# Substitutions in an antibody Fv directed at a bacterial DUF1871 family protein

The target was a bacterial DUF1871 family protein: MSEHLDRAKALQKAIQKILIDEWDPIGVGDIPEAEDEYDSYVPEIYKMLISRKPKHELFEYLWWLETEHMGLTGDRQRTEIFAERLCNLAE

The starting antibody Fv, numbered sequentially along each chain, was: VH: EVQLVQSGAEVKKPGESLKISCKGSGYSSLFFYIGWVRQMPGKGLEWMGIINLYNSDTRYSPSFQGQVTISADKSITTAYLQWSSLKASDTAMYYCARRGLTASSGTIHWGQGTLVTVSS VL: DIVMTQTPLSSPVTLGQPASISCRSSQSIREYGGFPDFYWLQQRPGQPPRLLIYEASNRASGVPDRFSGSGAGTDFTLKISRVEAEDVGVYYCMQWKGAKFTFGGGTKVEIK

Structure prediction before any mutation:
């Protein structure tokens, strides 16, 4: 019970850290006041990871966030790297 | 509380230049789009263009491309809308609106409006 | 490009009676991760627009519960369960997608 909760929190924290420290499509990762900027996306990514969704679905979610929701041009190759990195957290 | 405060009403003649402003307050103003919206007398809302206040990336509605200039001064969290040569048809209310770039910052706030009157 | 069509253009209502405003989008509005980029605005006479509903159905802070939003895909509805005098004004649907946003044509609500 306690171990499962700790592992879930650790996975969610790892997701959060990749989003703000690495993915960071709007470039706010070095602004302390923006540390929680991407926290709203953690629950959906977490669900995808624990459900073992294929990398392609994670890529499509990140791509939609970047290009449709945020309105950025996007870089498909870069987005594939982060989809893979997030998927690897669930190994 | 997030506030957008616009510069005051303007009475101008055709051919004059004009720059109006929209100043955001509060910490979260660093991570927003600021959109400019025109409302001609008795008409609906028309988007004119948008600027990312953090990196100054700017996009215009096709109807307004080349008609106005949108810019920002990040150091005072202010966006600008400017005309090099006003026409009588520019008489309208001008609003700014902000939306955060992400879901965490994604609610919309509106400025109070700037009335621009262009007449001979 | 997305076109947003509102009906009716004008909604005269008796004080205390309901009003219903429809907005149809020319393209489906995606609800990826629960964040539909669909909004309802209120503009009272002589005032700036104000946010009523975000994410299609969530009331903004300070908006009375007589306002409700619903819908998905291409069809969205704003309802006012009991129209009050302060509700007179023009209501706009809006999509803010990426680096541009699109408005419906507006619906005027007035007391008859």
């Amino acid at each position: 019970m306690s171990e499962h909760l700790d592992r879930a929190k650790a996975l969610q924290k790892a997701i959060q850290k990749i989003l703000i420290d690495e993915w960071d499509p709007i470039g706010v990762g070095d602004i302390p006041e923006a540390e929680d900027e991407y926290d709203s996306y953690v629950p959906e990514i977490y669900k995808m990871l624990i459900s073992r969704k294929p990398k392609h679905e994670l890529f499509e979610y990140l791509w939609w966030l970047e290009t449709e929701h945020m309105g950025l041009t996007g870089d498909r190759q870069r987005t594939e790297i982060f989809a893979e990195r997030l998927c690897n957290l669930a190994e | 509380e997030v506030q957008l405060v616009q510069s005051g009403a303007e009475v101008k003649k055709p051919g004059e230049s004009l720059k109006i402003s929209c100043k955001g307050s509060g910490y979260s103003s660093l991570f927003f789009y600021i959109g400019w919206v025109r409302q001609m007398p008795g008409k609906g809302l028309e988007w004119m263009g948008i600027i990312n206040l953090y990196n100054s990336d700017t996009r215009y509605s096709p109807s307004f491309q080349g008609q106005v200039t949108i810019s920002a001064d990040k150091s005072i969290t202010t966006a600008y809308l400017q005309w090099s040569s006003l026409k009588a048809s520019d008489t309208a209310m001008y609003y700014c609106a902000r939306r955060g770039l992400t879901a965490s910052s994604g609610t919309i706030h509106w400025g109070q409006g700037t009335l621009v009157t262009v007449s001979s | 490009d997305i076109v947003m069509t509102q009906t009716p253009l004008s909604s005269p209502v008796t004080l205390g009676q309901p009003a219903s405003i429809s907005c149809r989008s020319s393209q489906s509005i995606r609800e990826y991760g629960g964040f539909p980029d669909f909004y309802w605005l209120q503009q009272r006479p002589g005032q700036p627009p104000r946010l009523l509903i975000y994410e299609a159905s969530n009331r903004a802070s300070g908006v009375p519960d007589r306002f409700s939003g619903s819908g998905a895909g291409t069809d969205f509805t704003l309802k006012i369960s009991r129209v009050e005098a302060e509700d007179v004004g023009v209501y706009y649907c809006m999509q803010w997608k990426g680096a541009k946003f699109t408005f419906g044509g507006g619906t005027k609500v007035e007391i008859k």

All structures and effects on binding described here were computed, and none has been tested by experiment.

1. Heavy-chain Phe31→Tyr added a hydroxyl to a CDR-H1 ring that rested against target Val28. The predicted effect was neutral, and the starting design remained the template, the best design so far and the basis for the next round. The tyrosine reached target Ile26 as well as Val28, and light-chain Phe35 met target Ser40, but the added contacts brought no evident advantage.

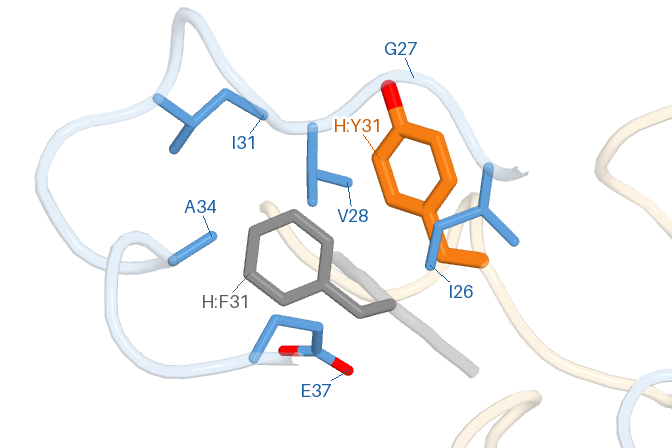
Heavy-chain Phe31→Tyr near target Ile26 and Val28, with the old side chain in gray, the new one in orange and target residues in blue. Here and below, any dashes link polar atoms that lie close in one sampled model; the text follows the consensus of the predictions, so the two can differ.

2. Heavy-chain Tyr27→Leu/Phe31→Met was combined with light-chain Tyr32→Val. Of the original rings, Tyr27 grazed target Glu33, Phe31 lay on target Val28, and Tyr32 lay against target Tyr61 and Trp64. The calculation disfavored the variant, which was discarded. No reliable pose emerged. The loss of aromatic packing was a plausible cause, though no single substitution could be blamed.

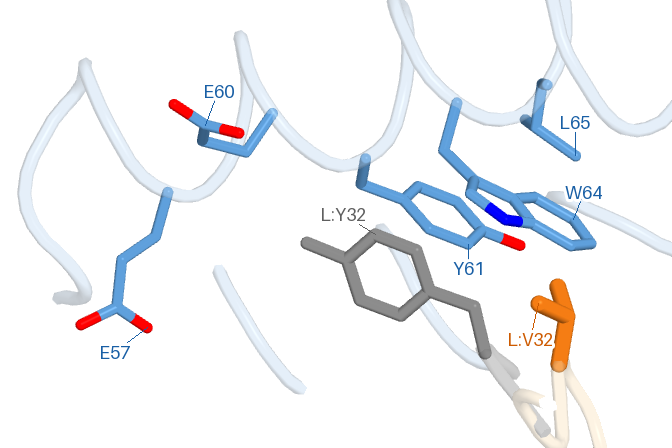
Light-chain Tyr32→Val beside target Tyr61 and Trp64.

3. Heavy-chain Thr102→Phe replaced a CDR-H3 residue that hydrogen-bonded to the side chain and backbone of target Glu37 and nestled against Glu37, Tyr38 and Tyr41. By the model, this variant was less likely to bind than the template. It could not be placed with confidence. Phenylalanine lacks the hydroxyl and was probably too large for the site.

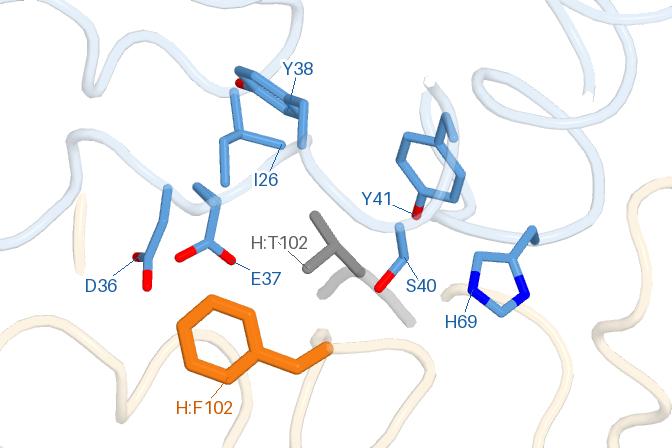
Heavy-chain Thr102→Phe, overlaid on the template's pose, with target Glu37, Tyr38 and Tyr41.

4. Heavy-chain Tyr33→Arg exchanged a CDR-H1 tyrosine that hydrogen-bonded to the backbone of target Met70. The predicted effect was negative, and the template stood. The binding geometry was uncertain, but a flexible, charged side chain may have been a poor replacement for a ring that held its polar group in place.

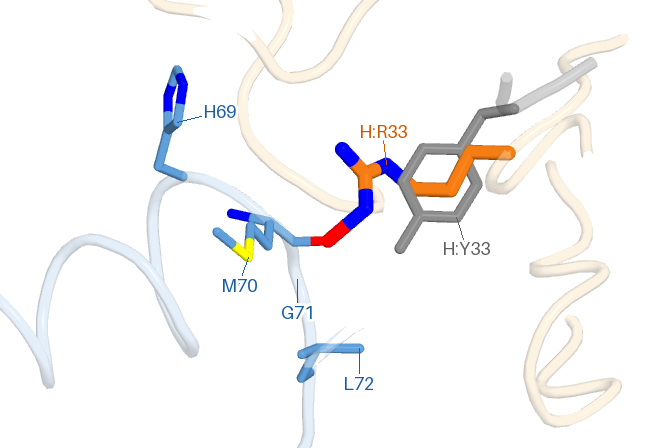
Heavy-chain Tyr33→Arg near target Met70 and Gly71.

5. Heavy-chain Thr102→Arg put a long, positive side chain where threonine had bonded to target Glu37 and touched Tyr38 and Tyr41. The substitution was disfavored by the calculation and was not kept. The model gave no dependable pose. Although arginine can pair with glutamate, its size probably outweighed any attraction.

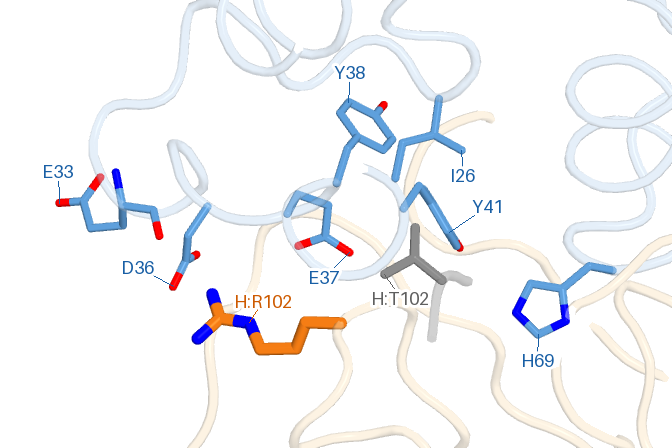
Heavy-chain Thr102→Arg, overlaid on the template's pose, with target Asp36, Glu37 and Tyr41.

6. This round joined heavy-chain Tyr33→Trp/Thr102→Ser with light-chain Tyr32→Pro. On the target, the original residues engaged, respectively, the Met70 backbone, the Glu37–Tyr38–Tyr41 patch, and Tyr61 with Trp64. The variant was about as likely to bind as the template, by the model, and was not adopted. Tryptophan preserved the bond to Met70, serine only brushed its surroundings, and proline retained Trp64 but not Tyr61. Heavy-chain Phe32 gained contact with target Ile26 and Leu72, while heavy-chain Phe31 left target Val28 and light-chain Arg30 left target Trp64. Gains and losses may have offset each other.

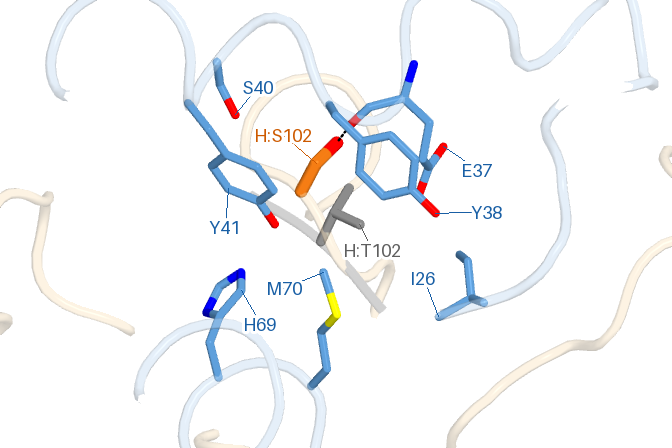
Heavy-chain Thr102→Ser among target Glu37, Ser40, Tyr41 and His69.

7. Heavy-chain Thr102→His introduced a polar ring in place of the hydroxyl that bonded to target Glu37. The calculation disfavored it, so threonine stayed. No well-defined complex was obtained. Since histidine can form hydrogen bonds, the result suggested that polarity was insufficient without a compact shape.

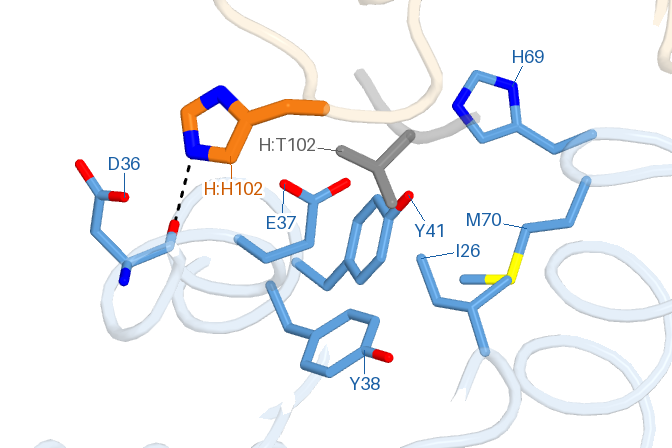
Heavy-chain Thr102→His with target Glu37, Tyr38 and Tyr41.

8. Heavy-chain Arg59→Ser shortened a CDR-H2 residue that had no persistent contact with the target. The predicted effect was negligible, leaving the template unchanged. Serine made no lasting contact either, which probably explained the indifference, although heavy-chain Ser104 gained packing against target Glu37.

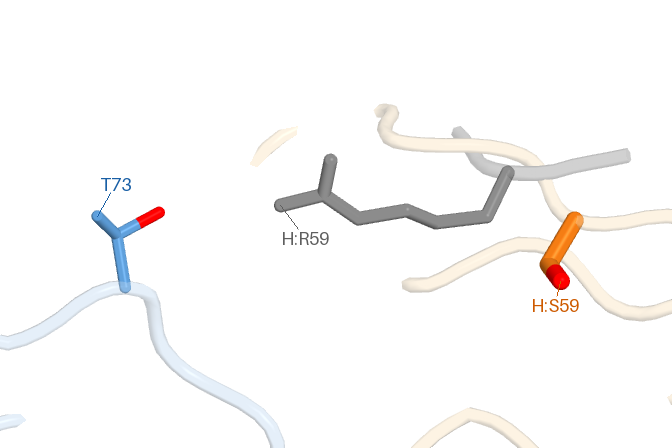
Heavy-chain Arg59→Ser with target Thr73.

9. Heavy-chain Ser104→Lys replaced a CDR-H3 serine that hydrogen-bonded to target Ser40 and the Glu37 backbone. The calculation favored this variant, and it became the template. Lysine gave up those bonds, lay along target Asp36 and Glu37, and formed a salt bridge with Asp36. A long, positive side chain apparently suited this acidic stretch better than a short hydroxyl.

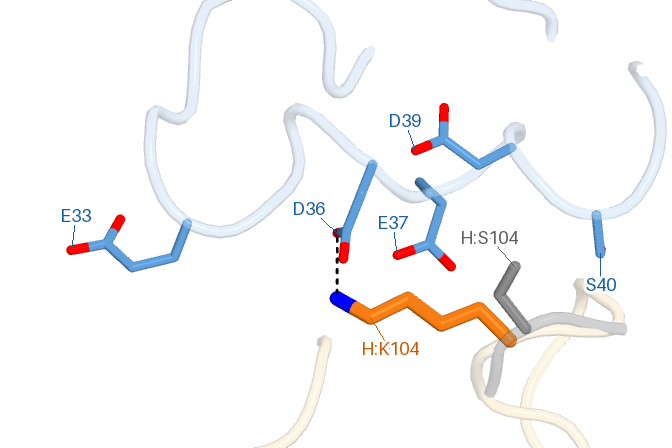
Heavy-chain Ser104→Lys near target Asp36, Glu37 and Ser40.

10. Heavy-chain Phe31→Tyr was tried on the new template, where phenylalanine touched target Ile26, Val28 and Ile31. The calculation showed no real preference, and phenylalanine was retained. Tyrosine kept Ile26 and Val28 but lost Ile31. Heavy-chain Tyr27 gained packing with target Ala34 and a hydrogen bond to Glu37, whereas light-chain Phe35 lost target Trp64. Either ring seemed adequate for this hydrophobic patch.

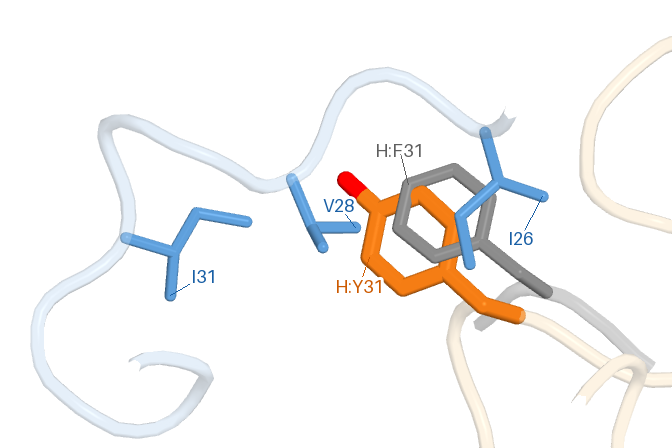
Heavy-chain Phe31→Tyr beside target Ile26, Val28 and Ile31.

11. Heavy-chain Thr102→Gln lengthened a residue that now hydrogen-bonded to target Glu37 and fitted against Glu37, Tyr38 and Met70. The predicted effect was strongly negative, and the substitution was dropped. The model settled on no clear pose. The amide could in principle bond to glutamate, but probably extended too far from the backbone to fit.

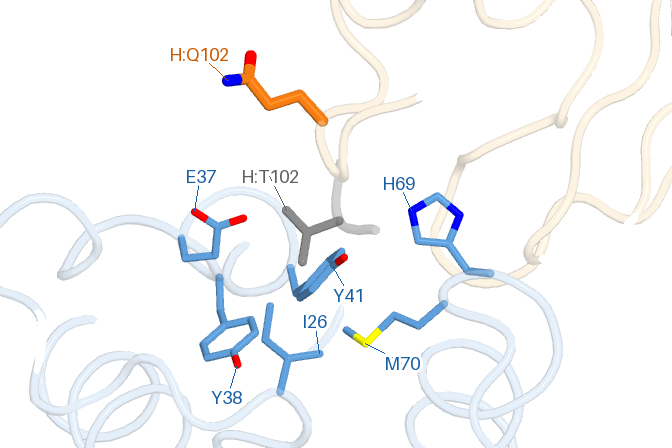
Heavy-chain Thr102→Gln, overlaid on the template's pose, with target Glu37, Tyr38 and Met70.

12. Heavy-chain Thr102→Arg, this time alongside Lys104, replaced the threonine lying against target Glu37, Tyr38 and Met70. By the model, binding became much less likely, and the template was kept. With no trustworthy pose, crowding was only an inference, but the positive charge accepted at heavy-chain position 104 did not appear to suit position 102.

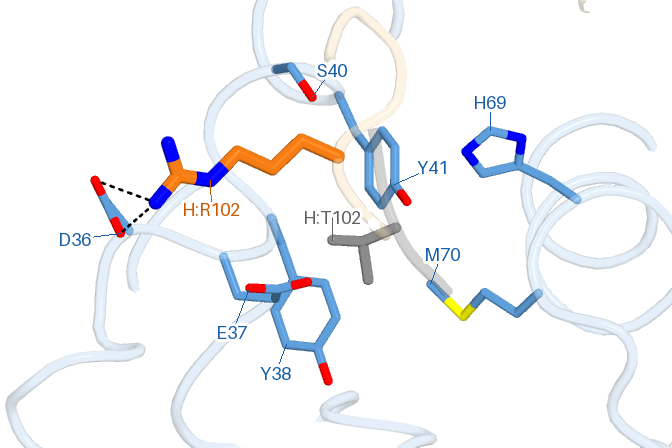
Heavy-chain Thr102→Arg near target Asp36, Glu37, Tyr38 and Met70.

13. Heavy-chain Tyr54→Gly/Thr102→Ser was paired with light-chain Arg30→Pro. Tyr54 had bonded to the backbone of target Pro25 and covered Ile26 and Leu72, Thr102 had engaged target Glu37, Tyr38 and Met70, and Arg30 had leaned on target Trp64. The combination was disfavored by the calculation and set aside. Glycine made no stable contact, serine kept Glu37 and Tyr38 but lost Met70, and proline scarcely reached Trp64. Heavy-chain Tyr27 gained a hydrogen bond to target Glu37. Removal of the CDR-H2 tyrosine was a likely cost, although it was not tested alone.

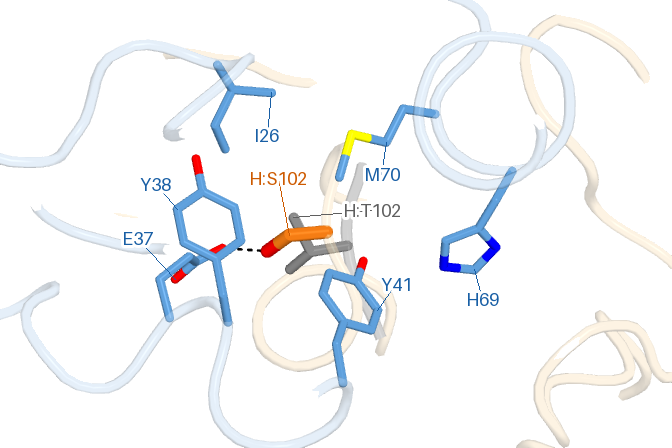
Heavy-chain Thr102→Ser with target Glu37, Tyr38 and Met70.

14. Heavy-chain Thr102→Leu/Ser105→Tyr and light-chain Gly98→Phe enlarged three small residues. Both heavy-chain residues had hydrogen-bonded to target Glu37, and the glycine had made backbone-to-backbone bonds with target Glu68 and His69. The calculation strongly disfavored the variant, and nothing was carried forward. Its placement on the target was unresolved. Added bulk and the loss of short hydroxyl side chains could both have contributed.

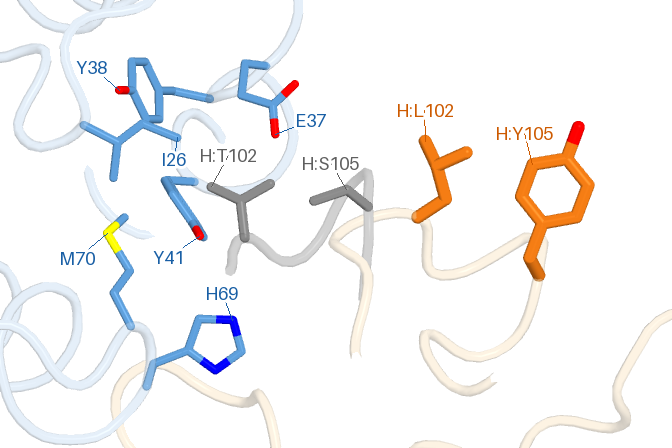
Heavy-chain Thr102→Leu/Ser105→Tyr, overlaid on the template's pose, with target Glu37, Tyr41 and His69.

15. Heavy-chain Phe31→Asn/Thr102→Pro/Ser105→Asn altered the ring covering target Ile26, Val28 and Ile31, together with two hydrogen-bond partners of target Glu37. A large negative effect was predicted, so the template remained. No convincing pose was found. Asparagine would be expected to match the hydrophobic patch poorly, and proline can donate no hydrogen bond and may have distorted CDR-H3, but these effects could not be separated.

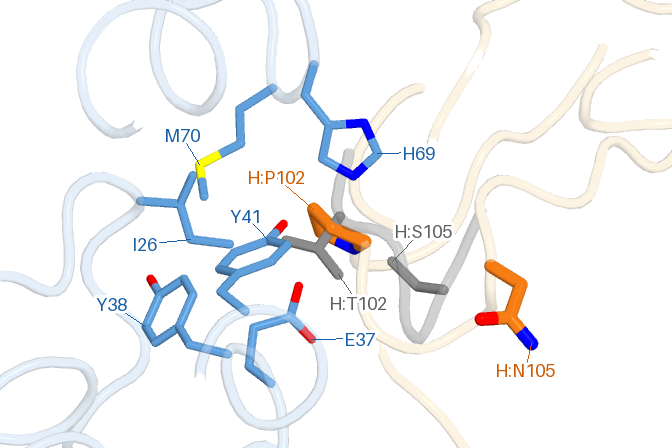
Heavy-chain Thr102→Pro/Ser105→Asn near target Glu37, Tyr38 and Tyr41.

16. Heavy-chain Thr102→Ser was combined with light-chain Arg30→Pro/Gly98→Ala. The threonine had engaged target Glu37, Tyr38 and Met70, the arginine target Trp64, and the glycine the backbone of target Glu68 and His69. By the model, this variant was much more likely to bind, and it became the template. Serine bonded to both the side chain and backbone of Glu37, proline rested on Trp64, and alanine kept the backbone bond to Glu68. New hydrogen bonds ran from heavy-chain Arg59 to the backbone of target Gly71, and from light-chain Trp96 to that of target Glu68 and His69. Meanwhile, light-chain Phe35 lost target Tyr41 and Trp64, and light-chain Lys97 lost its salt bridge to target Glu68. Proline and alanine restrict backbone motion and may have steadied the light-chain loops. Round 13 shared the serine and proline, so the contrast pointed to keeping heavy-chain Tyr54, adding light-chain Ala98, or both.

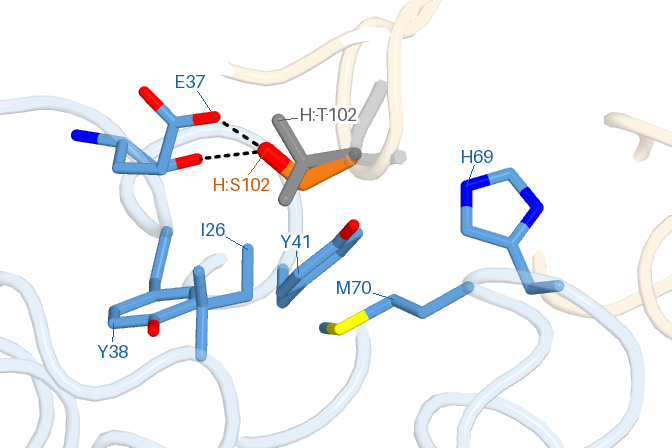
Heavy-chain Thr102→Ser among target Glu37, Tyr38, His69 and Met70.

The best design overall came from round 16 and carried heavy-chain Thr102→Ser/Ser104→Lys and light-chain Arg30→Pro/Gly98→Ala. The calculation strongly favored it over the starting design, and its interface was modeled with confidence.

Its sequence was: VH: EVQLVQSGAEVKKPGESLKISCKGSGYSSLFFYIGWVRQMPGKGLEWMGIINLYNSDTRYSPSFQGQVTISADKSITTAYLQWSSLKASDTAMYYCARRGLSAKSGTIHWGQGTLVTVSS VL: DIVMTQTPLSSPVTLGQPASISCRSSQSIPEYGGFPDFYWLQQRPGQPPRLLIYEASNRASGVPDRFSGSGAGTDFTLKISRVEAEDVGVYYCMQWKAAKFTFGGGTKVEIK

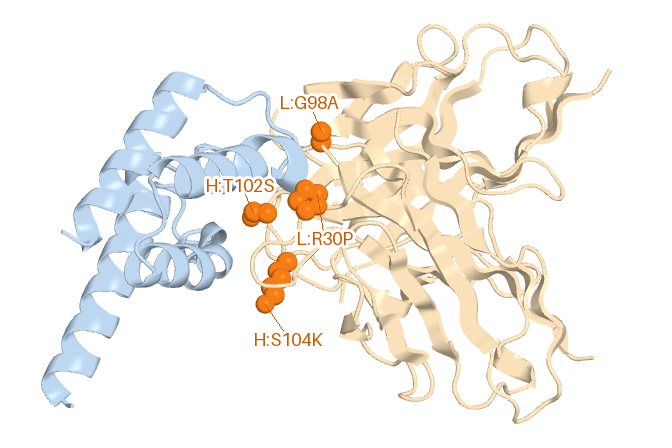
The whole final complex, with the target in pale blue, the binder in pale orange and side chains that differ from the start as orange spheres.

Taken together, the predictions favored a binder that covered two hydrophobic patches and hydrogen-bonded to target Glu37 and the Glu68–Gly71 segment. Heavy-chain Phe31, Tyr54 and Leu101 supplied large nonpolar surfaces to the patch around target Ile26 and Val28. Light-chain Pro30 and Tyr32 covered target Trp64, with the tyrosine also reaching Glu44, Met48 and Tyr61. The Glu68–Gly71 segment was held largely through its backbone, by heavy-chain Tyr33, Arg59 and Arg99 and light-chain Trp96 and Ala98, while light-chain Asp37 bonded to target His69.

At heavy-chain position 102, facing target Glu37, the predictions favored a small hydroxyl side chain, either threonine or serine. Lysine at heavy-chain position 104 was the only substitution favored on its own, although its salt bridge to target Asp36 was not among the final design's main contacts. The clearest thing to avoid was a larger residue at position 102, whether aromatic, polar or charged. The calculation also disfavored arginine at heavy-chain position 33, and combinations that stripped the aromatic ring from heavy-chain position 31 or 54.